# Design review: a nanobody against a Cellulomonas AbiEi domain protein

The target was the AbiEi antitoxin C-terminal domain-containing protein from Cellulomonas.

Target sequence: MSTRLDEFRAAAPPLPRTVTREDLGAAAWFGLLRDGVVRVVWGDVAVPADLSDTPEVRALALAPLVPARGVIGRGSAAWVHTGRYPPGRVEVLVRTGARRTDPHPARVAAEATLPHADVVRVGAHRATSVQRTGIDIARMLPAPQAVATLRALQDVGFEPGRALDRLAGFRGHRGVRQAYATLLDL

Starting nanobody, numbered sequentially along the chain: EVQLLESGGGLVQPGGSLRLSCAASGRISSFAIMAWFRQAPGKERELVSEIYVIGPIYYADSVKGRFTISRDNSKNTLYLQMNSLKPEDTAVYYCNAFMKLDGEFYEYWGQGTLVTVSS

Co-folded model of the target and the binder:
Amino acid sequence: MSTRLDEFRAAAPPLPRTVTREDLGAAAWFGLLRDGVVRVVWGDVAVPADLSDTPEVRALALAPLVPARGVIGRGSAAWVHTGRYPPGRVEVLVRTGARRTDPHPARVAAEATLPHADVVRVGAHRATSVQRTGIDIARMLPAPQAVATLRALQDVGFEPGRALDRLAGFRGHRGVRQAYATLLDL
Amino acid sequence: EVQLLESGGGLVQPGGSLRLSCAASGRISSFAIMAWFRQAPGKERELVSEIYVIGPIYYADSVKGRFTISRDNSKNTLYLQMNSLKPEDTAVYYCNAFMKLDGEFYEYWGQGTLVTVSS
């Protein structure tokens, strides 16, 4: 009998299923990895090995931890856009005043002001735009990590000059001064 | 070590003007941001104005149109021109500077200069 993933590929099903180590158990998990049927995208989450490494596939790997109204943000959005510096926990933003998400050890939720222009679709999921992601990274990460992540974001279209112009709209928010200083050095 | 020294405070009647100066011991062109804060008796310190090495100048709504921040790199000095002063502008005014150096962030404060606006 062929594996379930081979069967799904042969039937050309809609993109994609994630599988987790928790759902499969250790023996099946390591067996599928050894046989090259799946590859790990993030944490204990894998996808069929033949899927290209795209922002859509990376967002899909985080999706089990992203609530329906949640927006992938901060370092998680940076990884979704760039493929670099995978997060330890999934960072999810919800609009100010929205119902709080349930706690989960692999998720960090925070409230944020999220204008429509700052949110983009990545496959079936939502993330902060490349420009908003860069602003949030500059505001929130220590300078060495921020610089590394911002340079990765530049490879996918982040423009530091546009971010500097927008920082006036973030006045009073945490990290604006450090973001300004970090962006000047790019 | 960077030192910031304010001067120019004093007693002035409502509607009057003062110019505050902040002399720096380091080059002010090295600071990414310089600012004026104020603290009235019994209140929290609040931002009055910020000037960025590149980018916009910010003013608090309560002083917009009356106060002007500027920097003179040749004199190594930050200024605050305060016009149309009101009793609610009475406070100790502090010079503030912010920089990034070798991957670290540094913030410096002056000692403050008192501005009193009363009839």
């Amino acid at each position: 009998m062929s594996t379930r993933l081979d069967e799904f590929r042969a039937a050309a099903p809609p993109l994609p299923r994630t599988v987790t180590r928790e759902d499969l158990g250790a023996a099946a998990w390591f067996g599928l990895l050894r046989d090259g049927v799946v590859r790990v995208v993030w944490g204990d989450v894998a996808v069929p090995a033949d899927l290209s490494d795209t922002p859509e596939v990376r967002a899909l790997a985080l999706a089990p931890l992203v609530p329906a109204r949640g927006v992938i943000g901060r370092g998680s959005a940076a990884w979704v856009h760039t493929g670099r510096y995978p997060p330890g926990r999934v960072e999810v933003l919800v609009r100010t005043g929205a119902r709080r998400t349930d706690p989960h050890p692999a998720r960090v939720a925070a409230e944020a002001t999220l204008p429509h222009a700052d949110v983009v679709r990545v496959g079936a999921h939502r993330a902060t735009s490349v420009q908003r992601t860069g602003i949030d990274i500059a505001r929130m990460l220590p300078a060495p990590q921020a610089v590394a992540t911002l340079r990765a974001l530049q490879d996918v279209g982040f423009e530091p000059g546009r971010a500097l112009d927008r920082l006036a709209g973030f006045r009073g928010h945490r990290g604006v001064r450090q973001a300004y200083a970090t962006l000047l050095d790019l | 070590e960077v030192q910031l020294l304010e001067s120019g405070g004093g007693l002035v009647q409502p509607g009057g003007s003062l110019r505050l100066s902040c002399a720096a011991s380091g080059r002010i062109s090295s600071f990414a941001i310089m600012a004026w804060f104020r603290q009235a008796p019994g209140k929290e310190r609040e931002l009055v104005s910020e000037i960025y090495v590149i980018g916009p100048i910010y003013y608090a709504d309560s002083v917009k149109g009356r106060f002007t921040i500027s920097r003179d790199n040749s004199k190594n000095t930050l200024y605050l021109q305060m016009n149309s002063l009101k009793p609610e502008d009475t406070a100790v005014y502090y010079c503030n500077a912010f920089m990034k150096l070798d991957g670290e962030f540094y913030e410096y404060w002056g000692q403050g200069t008192l501005v009193t606006v009363s009839s």

All structures and effects on binding described here were computed predictions, plausible guesses rather than measurements.

## 1. I54L

The I54L swap in the binder's CDR2 seemed to help predicted binding. I54 had made a backbone hydrogen bond to target Y180 and rested against target L184. Leucine kept both interactions and also packed against Y180, although binder Y52 lost its hydrogen bond to target R171. Leucine branches farther from the backbone than isoleucine, which may have suited this hydrophobic helical surface better. The variant became the current lead.

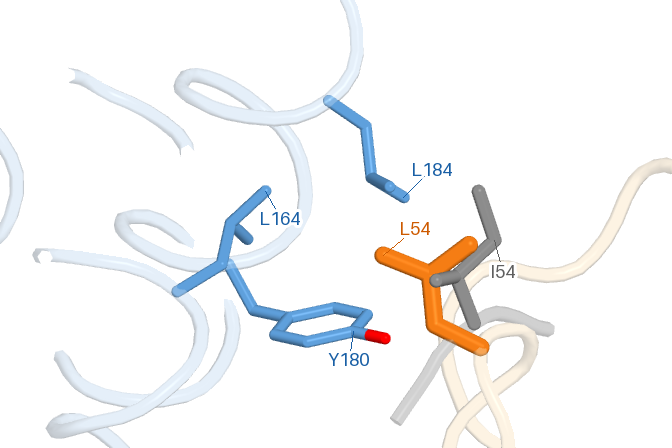
Binder swap I54L beside target L164, Y180 and L184, with the old side chain gray, the new one orange and target residues blue. In every panel, a dashed line is a polar contact in that particular model; the text counts only contacts that most of the models share.

## 2. V53A and F105I

Together, V53A in CDR2 and F105I in CDR3 were predicted to be strongly affinity-reducing. Binder V53 had packed against target Y180 and L184, which alanine only grazed. Binder F105 had covered target A143, Q178 and A181, and isoleucine gave up Q178.

Elsewhere, binder K100 traded its salt bridge with target D185 for a hydrogen bond to the backbone of target T182. Binder A32 lost target Y180, while binder F37 gained target R177. Less hydrophobic coverage was a plausible cause, but neither swap was isolated, and both were dropped.

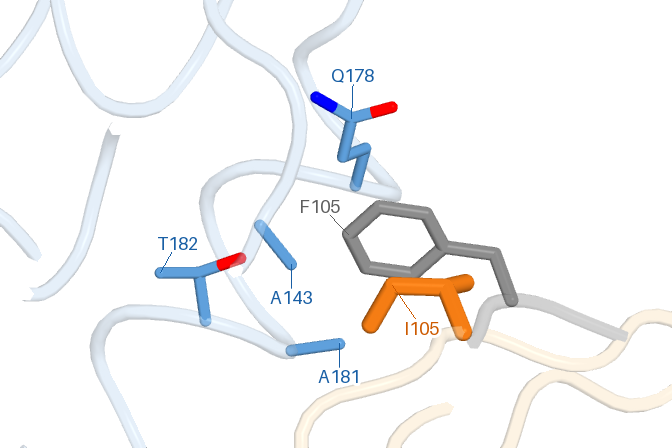
Binder swap F105I beside target A143, Q178, A181 and T182.

## 3. K100L

K100L in CDR3 left predicted binding to the target about unchanged. The lysine had touched target A181 and formed a salt bridge with target D185. Leucine could not pair with that charge, but lay against target A143, A181 and D185. The added packing may have offset the lost salt bridge. The current lead kept K100.

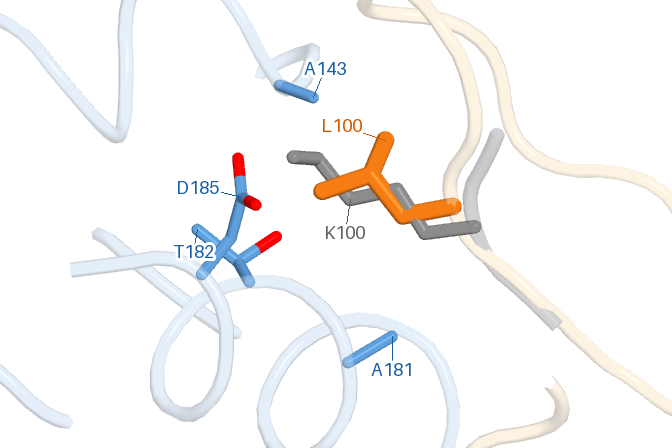
Binder swap K100L beside target A143, A181, T182 and D185.

## 4. A32L

A32L in CDR1 appeared to hurt modelled binding. Leucine met target Y180 and A181, as alanine had, but other contacts shifted. Binder V53 lost target L184 and binder F98 lost target Q178, while framework residue L47 picked up target R171. The larger side chain may have changed how the nanobody sat on the helix. The swap was not kept.

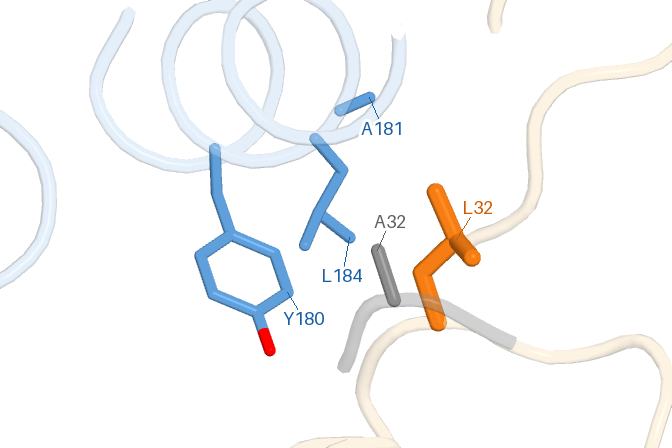
Binder swap A32L beside target Y180, A181 and L184.

## 5. N96T and F105W

The CDR3 pair N96T and F105W was computed to be sharply affinity-reducing. In the current lead, N96 hydrogen-bonded to target R177, and F105 lay across target A143, Q178 and A181. The variant could not be placed reliably on the target, so its contacts were unknown. Threonine might have missed the hydrogen bond, or tryptophan might have been too bulky. Neither was carried forward.

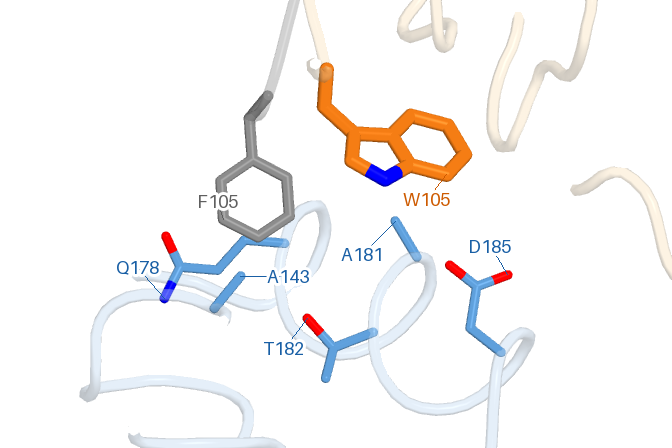
Binder swap F105W, laid onto the earlier design's pose, beside target A143, Q178, A181, T182 and D185.

## 6. F105N and E107D

F105N with E107D, both in CDR3, weakened predicted binding to the target. Asparagine only brushed target Q178, giving up the ring's packing there and on target A143 and A181. The shorter acid at binder position 107 retained the salt bridge with target R177. The contacts therefore pointed toward the missing ring, though a cost from E107D could not be excluded. The current lead stood.

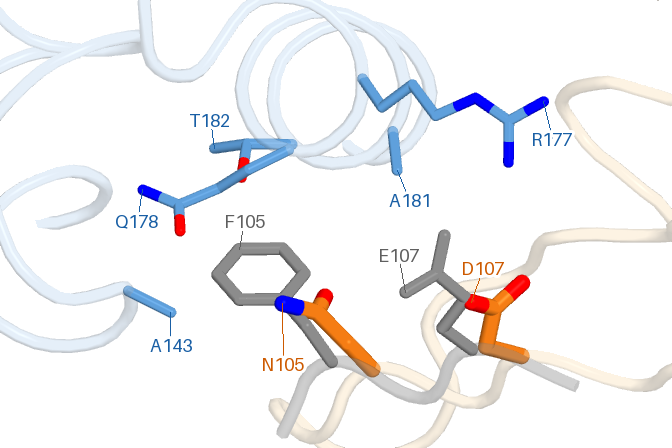
Binder swaps F105N and E107D beside target A143, R177, Q178, A181 and T182.

## 7. V53A and M99R

V53A in CDR2 with M99R in CDR3 seemed to help binding in the prediction. Alanine again made only glancing contact with target Y180 and L184, where valine had packed. Neither methionine nor arginine at binder position 99 engaged the target consistently. Binder K100 gained packing on target A143, and binder L54 lost its packing on target Y180. These contacts did not explain the gain, and neither swap could be credited alone. Both joined I54L in the current lead.

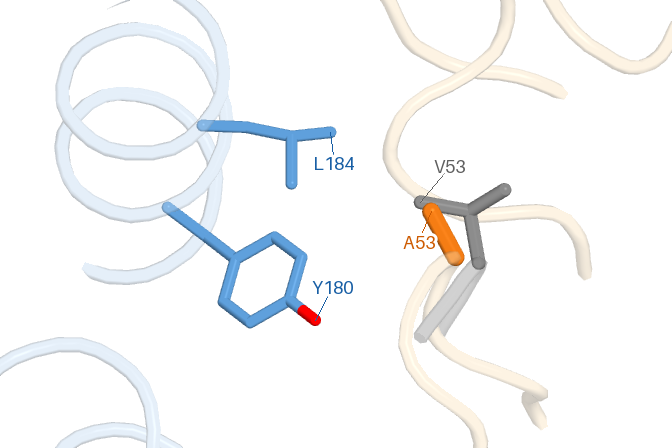
Binder swap V53A beside target Y180 and L184.

## 8. A32S and L54K

A32S in CDR1 with L54K in CDR2 was modelled as affinity-reducing. Serine preserved alanine's contacts with target Y180 and A181. Lysine kept the backbone hydrogen bond to target Y180 and the packing on target L184, but lost the contact with target L164 that leucine made in the current lead. A charged side chain probably suited those two target leucines poorly, although the added polarity of binder S32 could also have contributed. Both swaps were discarded.

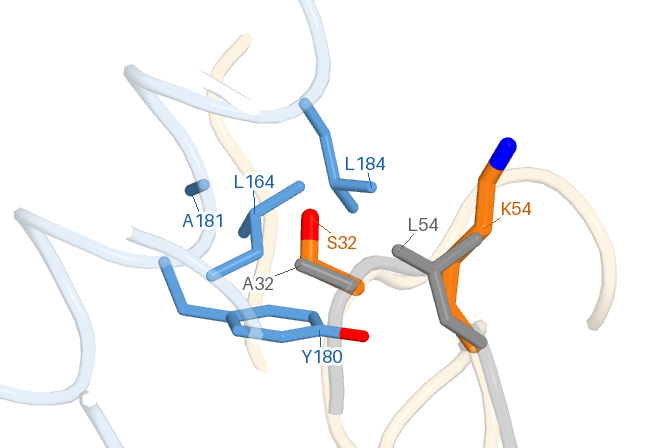
Binder swaps A32S and L54K beside target L164, Y180, A181 and L184.

## 9. K100L and F105L

K100L and F105L in CDR3 together weakened computed binding. In the current lead, K100 packed against target A143, A181 and T182, whereas its replacement met A181 and D185. Leucine at binder position 105 held target A143 and Q178 but lost A181. Since K100L alone had been roughly neutral in an earlier background, F105L was the likelier cause. The current lead was unchanged.

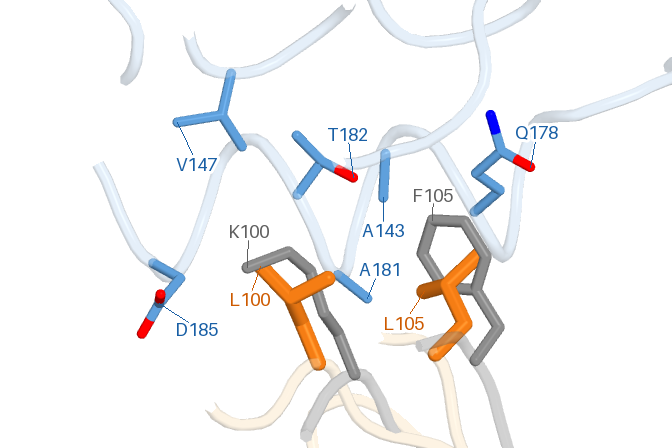
Binder swaps K100L and F105L beside target A143, V147, Q178, A181, T182 and D185.

## 10. D102N and G103L

The adjacent CDR3 swaps D102N and G103L appeared to help predicted binding. Binder position 102 had no lasting contact with the target before or after. Binder G103 had only skimmed target A143 and P144, while leucine packed against both and reached target V147. Covering this nonpolar helical patch was the most natural explanation, though removing the charge at position 102 might also have mattered. Both swaps entered the current lead.

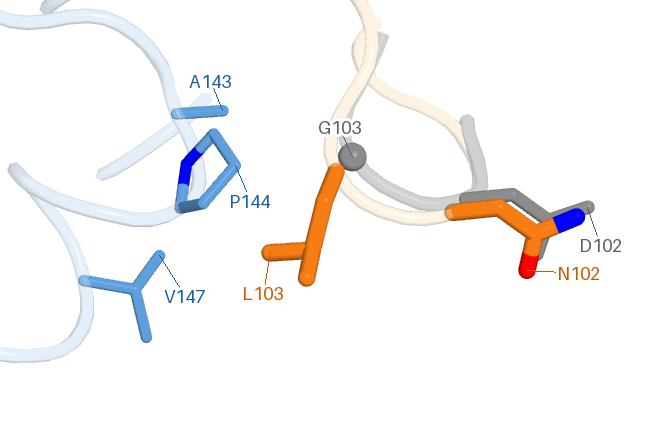
Binder swaps G103L and D102N with target A143, P144 and V147.

## 11. E50G and A53V

E50G and A53V in CDR2 greatly weakened predicted binding to the target. Binder E50 had formed a salt bridge with target R177, and binder A53 had lightly touched target Y180 and L184. No dependable arrangement of the complex emerged for the variant. Earlier designs had accommodated valine at position 53, so suspicion fell mainly on removing the acid that paired with R177. Neither swap was retained.

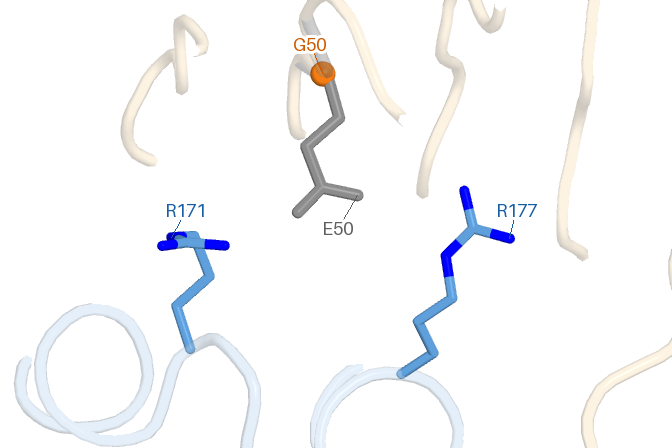
Binder swap E50G, laid onto the earlier design's pose, beside target R171 and R177.

## 12. F105L

F105L alone seemed to hurt modelled binding. As in variant 9, this CDR3 leucine kept target A143 and Q178 but lost A181. Binder L103 also lost its contact with target A143. Hydrophobic character alone was apparently insufficient: the flat phenyl ring may have both spanned the site and supported the nearby loop. The current lead kept F105.

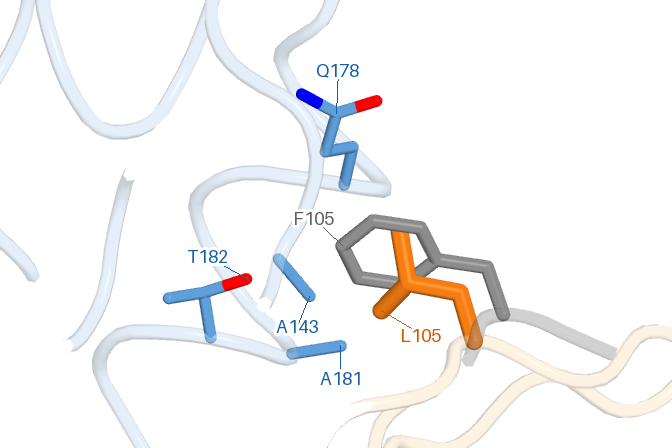
Binder swap F105L beside target A143, Q178, A181 and T182.

## 13. L54V and E107D

L54V in CDR2 with E107D in CDR3 was predicted to be affinity-reducing. Valine maintained the backbone hydrogen bond to target Y180 and the contact with target L184, but no longer reached target L164. Aspartate again preserved the salt bridge with target R177. Valine's shorter reach offered a likely explanation, although the effect of the shorter acid remained unresolved. Both swaps were set aside.

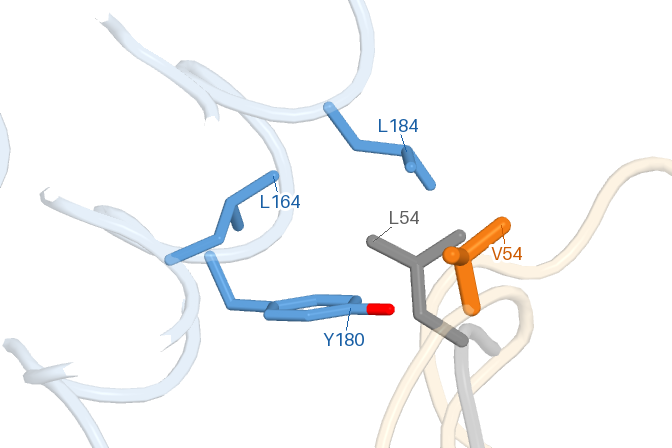
Binder swap L54V beside target L164, Y180 and L184.

## 14. I33E and F105Q

I33E in CDR1 with F105Q in CDR3 severely weakened computed binding. Binder I33 had rested on target R177 and Y180, and binder F105 on target A143, Q178 and A181. The variant's placement was too uncertain to assign new contacts. Both swaps put polar groups where hydrophobic side chains had packed, and any attraction between the new glutamate and target R177 apparently failed to compensate. The current lead stayed as it was.

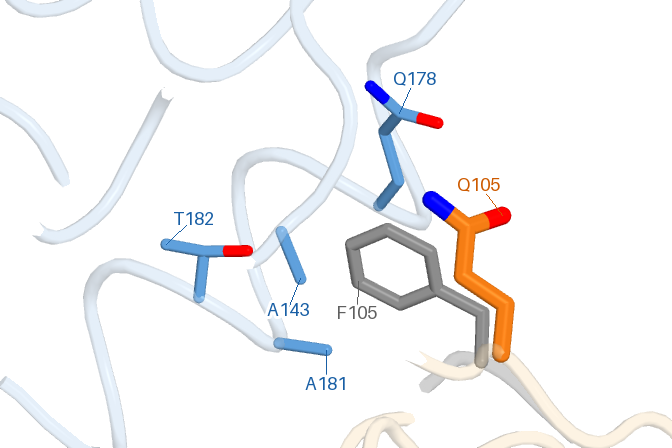
Binder swap F105Q, laid onto the earlier design's pose, beside target A143, Q178, A181 and T182.

## 15. F98G

F98G in CDR3 appeared to hurt predicted binding badly. The phenylalanine had lain against target R177, Q178 and A181, in the middle of the site, and without it no trustworthy bound structure was obtained. Glycine removes the side chain and frees the backbone, so lost packing and a looser loop may both have contributed. The current lead kept F98.

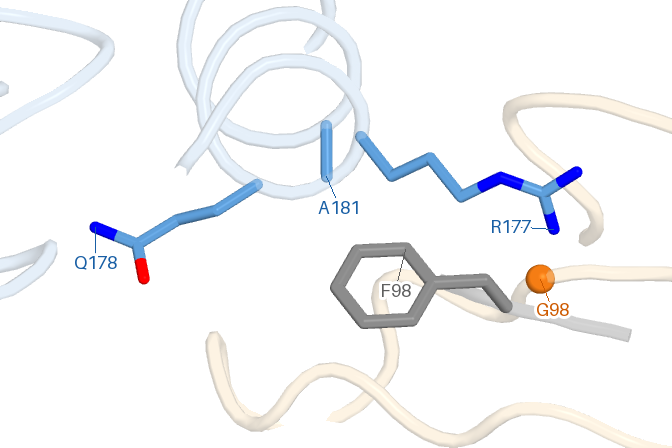
Binder swap F98G beside target R177, Q178 and A181.

## 16. A32I and L103I

A32I in CDR1 with L103I in CDR3 was modelled as strongly affinity-reducing. Binder A32 had touched target A181, and isoleucine added target Y180 and L184. At binder position 103, isoleucine kept target P144 but lost A143 and V147. Binder F98 also lost target A181, and binder K100 lost target T182. As with A32L, extra bulk may have displaced neighbouring contacts, while the differently branched I103 covered less of its patch. Their effects could not be separated, and neither swap was kept.

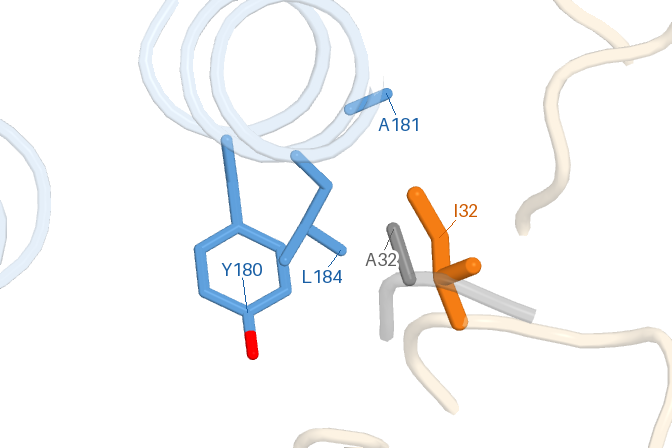
Binder swap A32I beside target Y180, A181 and L184.

## The final design and what the target wanted

The best design overall was variant 10, which carried V53A, I54L, M99R, D102N and G103L. It was predicted to bind far better than the starting nanobody, and its interface was modelled with confidence.

Final sequence: EVQLLESGGGLVQPGGSLRLSCAASGRISSFAIMAWFRQAPGKERELVSEIYALGPIYYADSVKGRFTISRDNSKNTLYLQMNSLKPEDTAVYYCNAFRKLNLEFYEYWGQGTLVTVSS

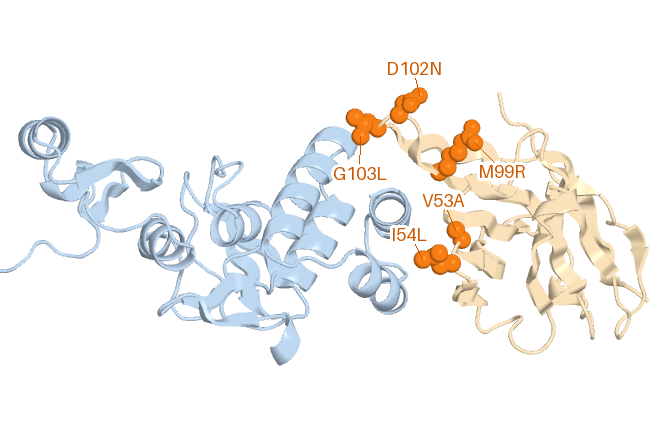
The whole final complex, with the target pale blue, the binder pale orange and side chains that differ from the start as orange spheres.

The predictions favored a binder built around the target's helical stretch from R177 to D185. Target R177 was held by salt bridges from binder E50 and E107 and a hydrogen bond from binder N96. Binder I33, Y52, F98 and F105 supplied hydrophobic packing along that stretch, while binder Y58 met target loop residue R171. Single swaps supported phenylalanine at binder positions 98 and 105. The evidence for I33, E50, N96 and E107 was less direct, because they changed only in paired swaps.

Around this core, the predictions favored leucine at binder position 54, reaching target L164 and L184, and probably at position 103, covering target A143, P144 and V147. Binder position 32 fared best as a small alanine, whereas position 100 accepted lysine or leucine. Binder A53, R99 and N102 arrived in improved variants without a demonstrated benefit of their own.

The predictions argued against enlarging binder position 32, replacing either interface phenylalanine, putting polar residues at the hydrophobic contacts, or removing the partners of target R177.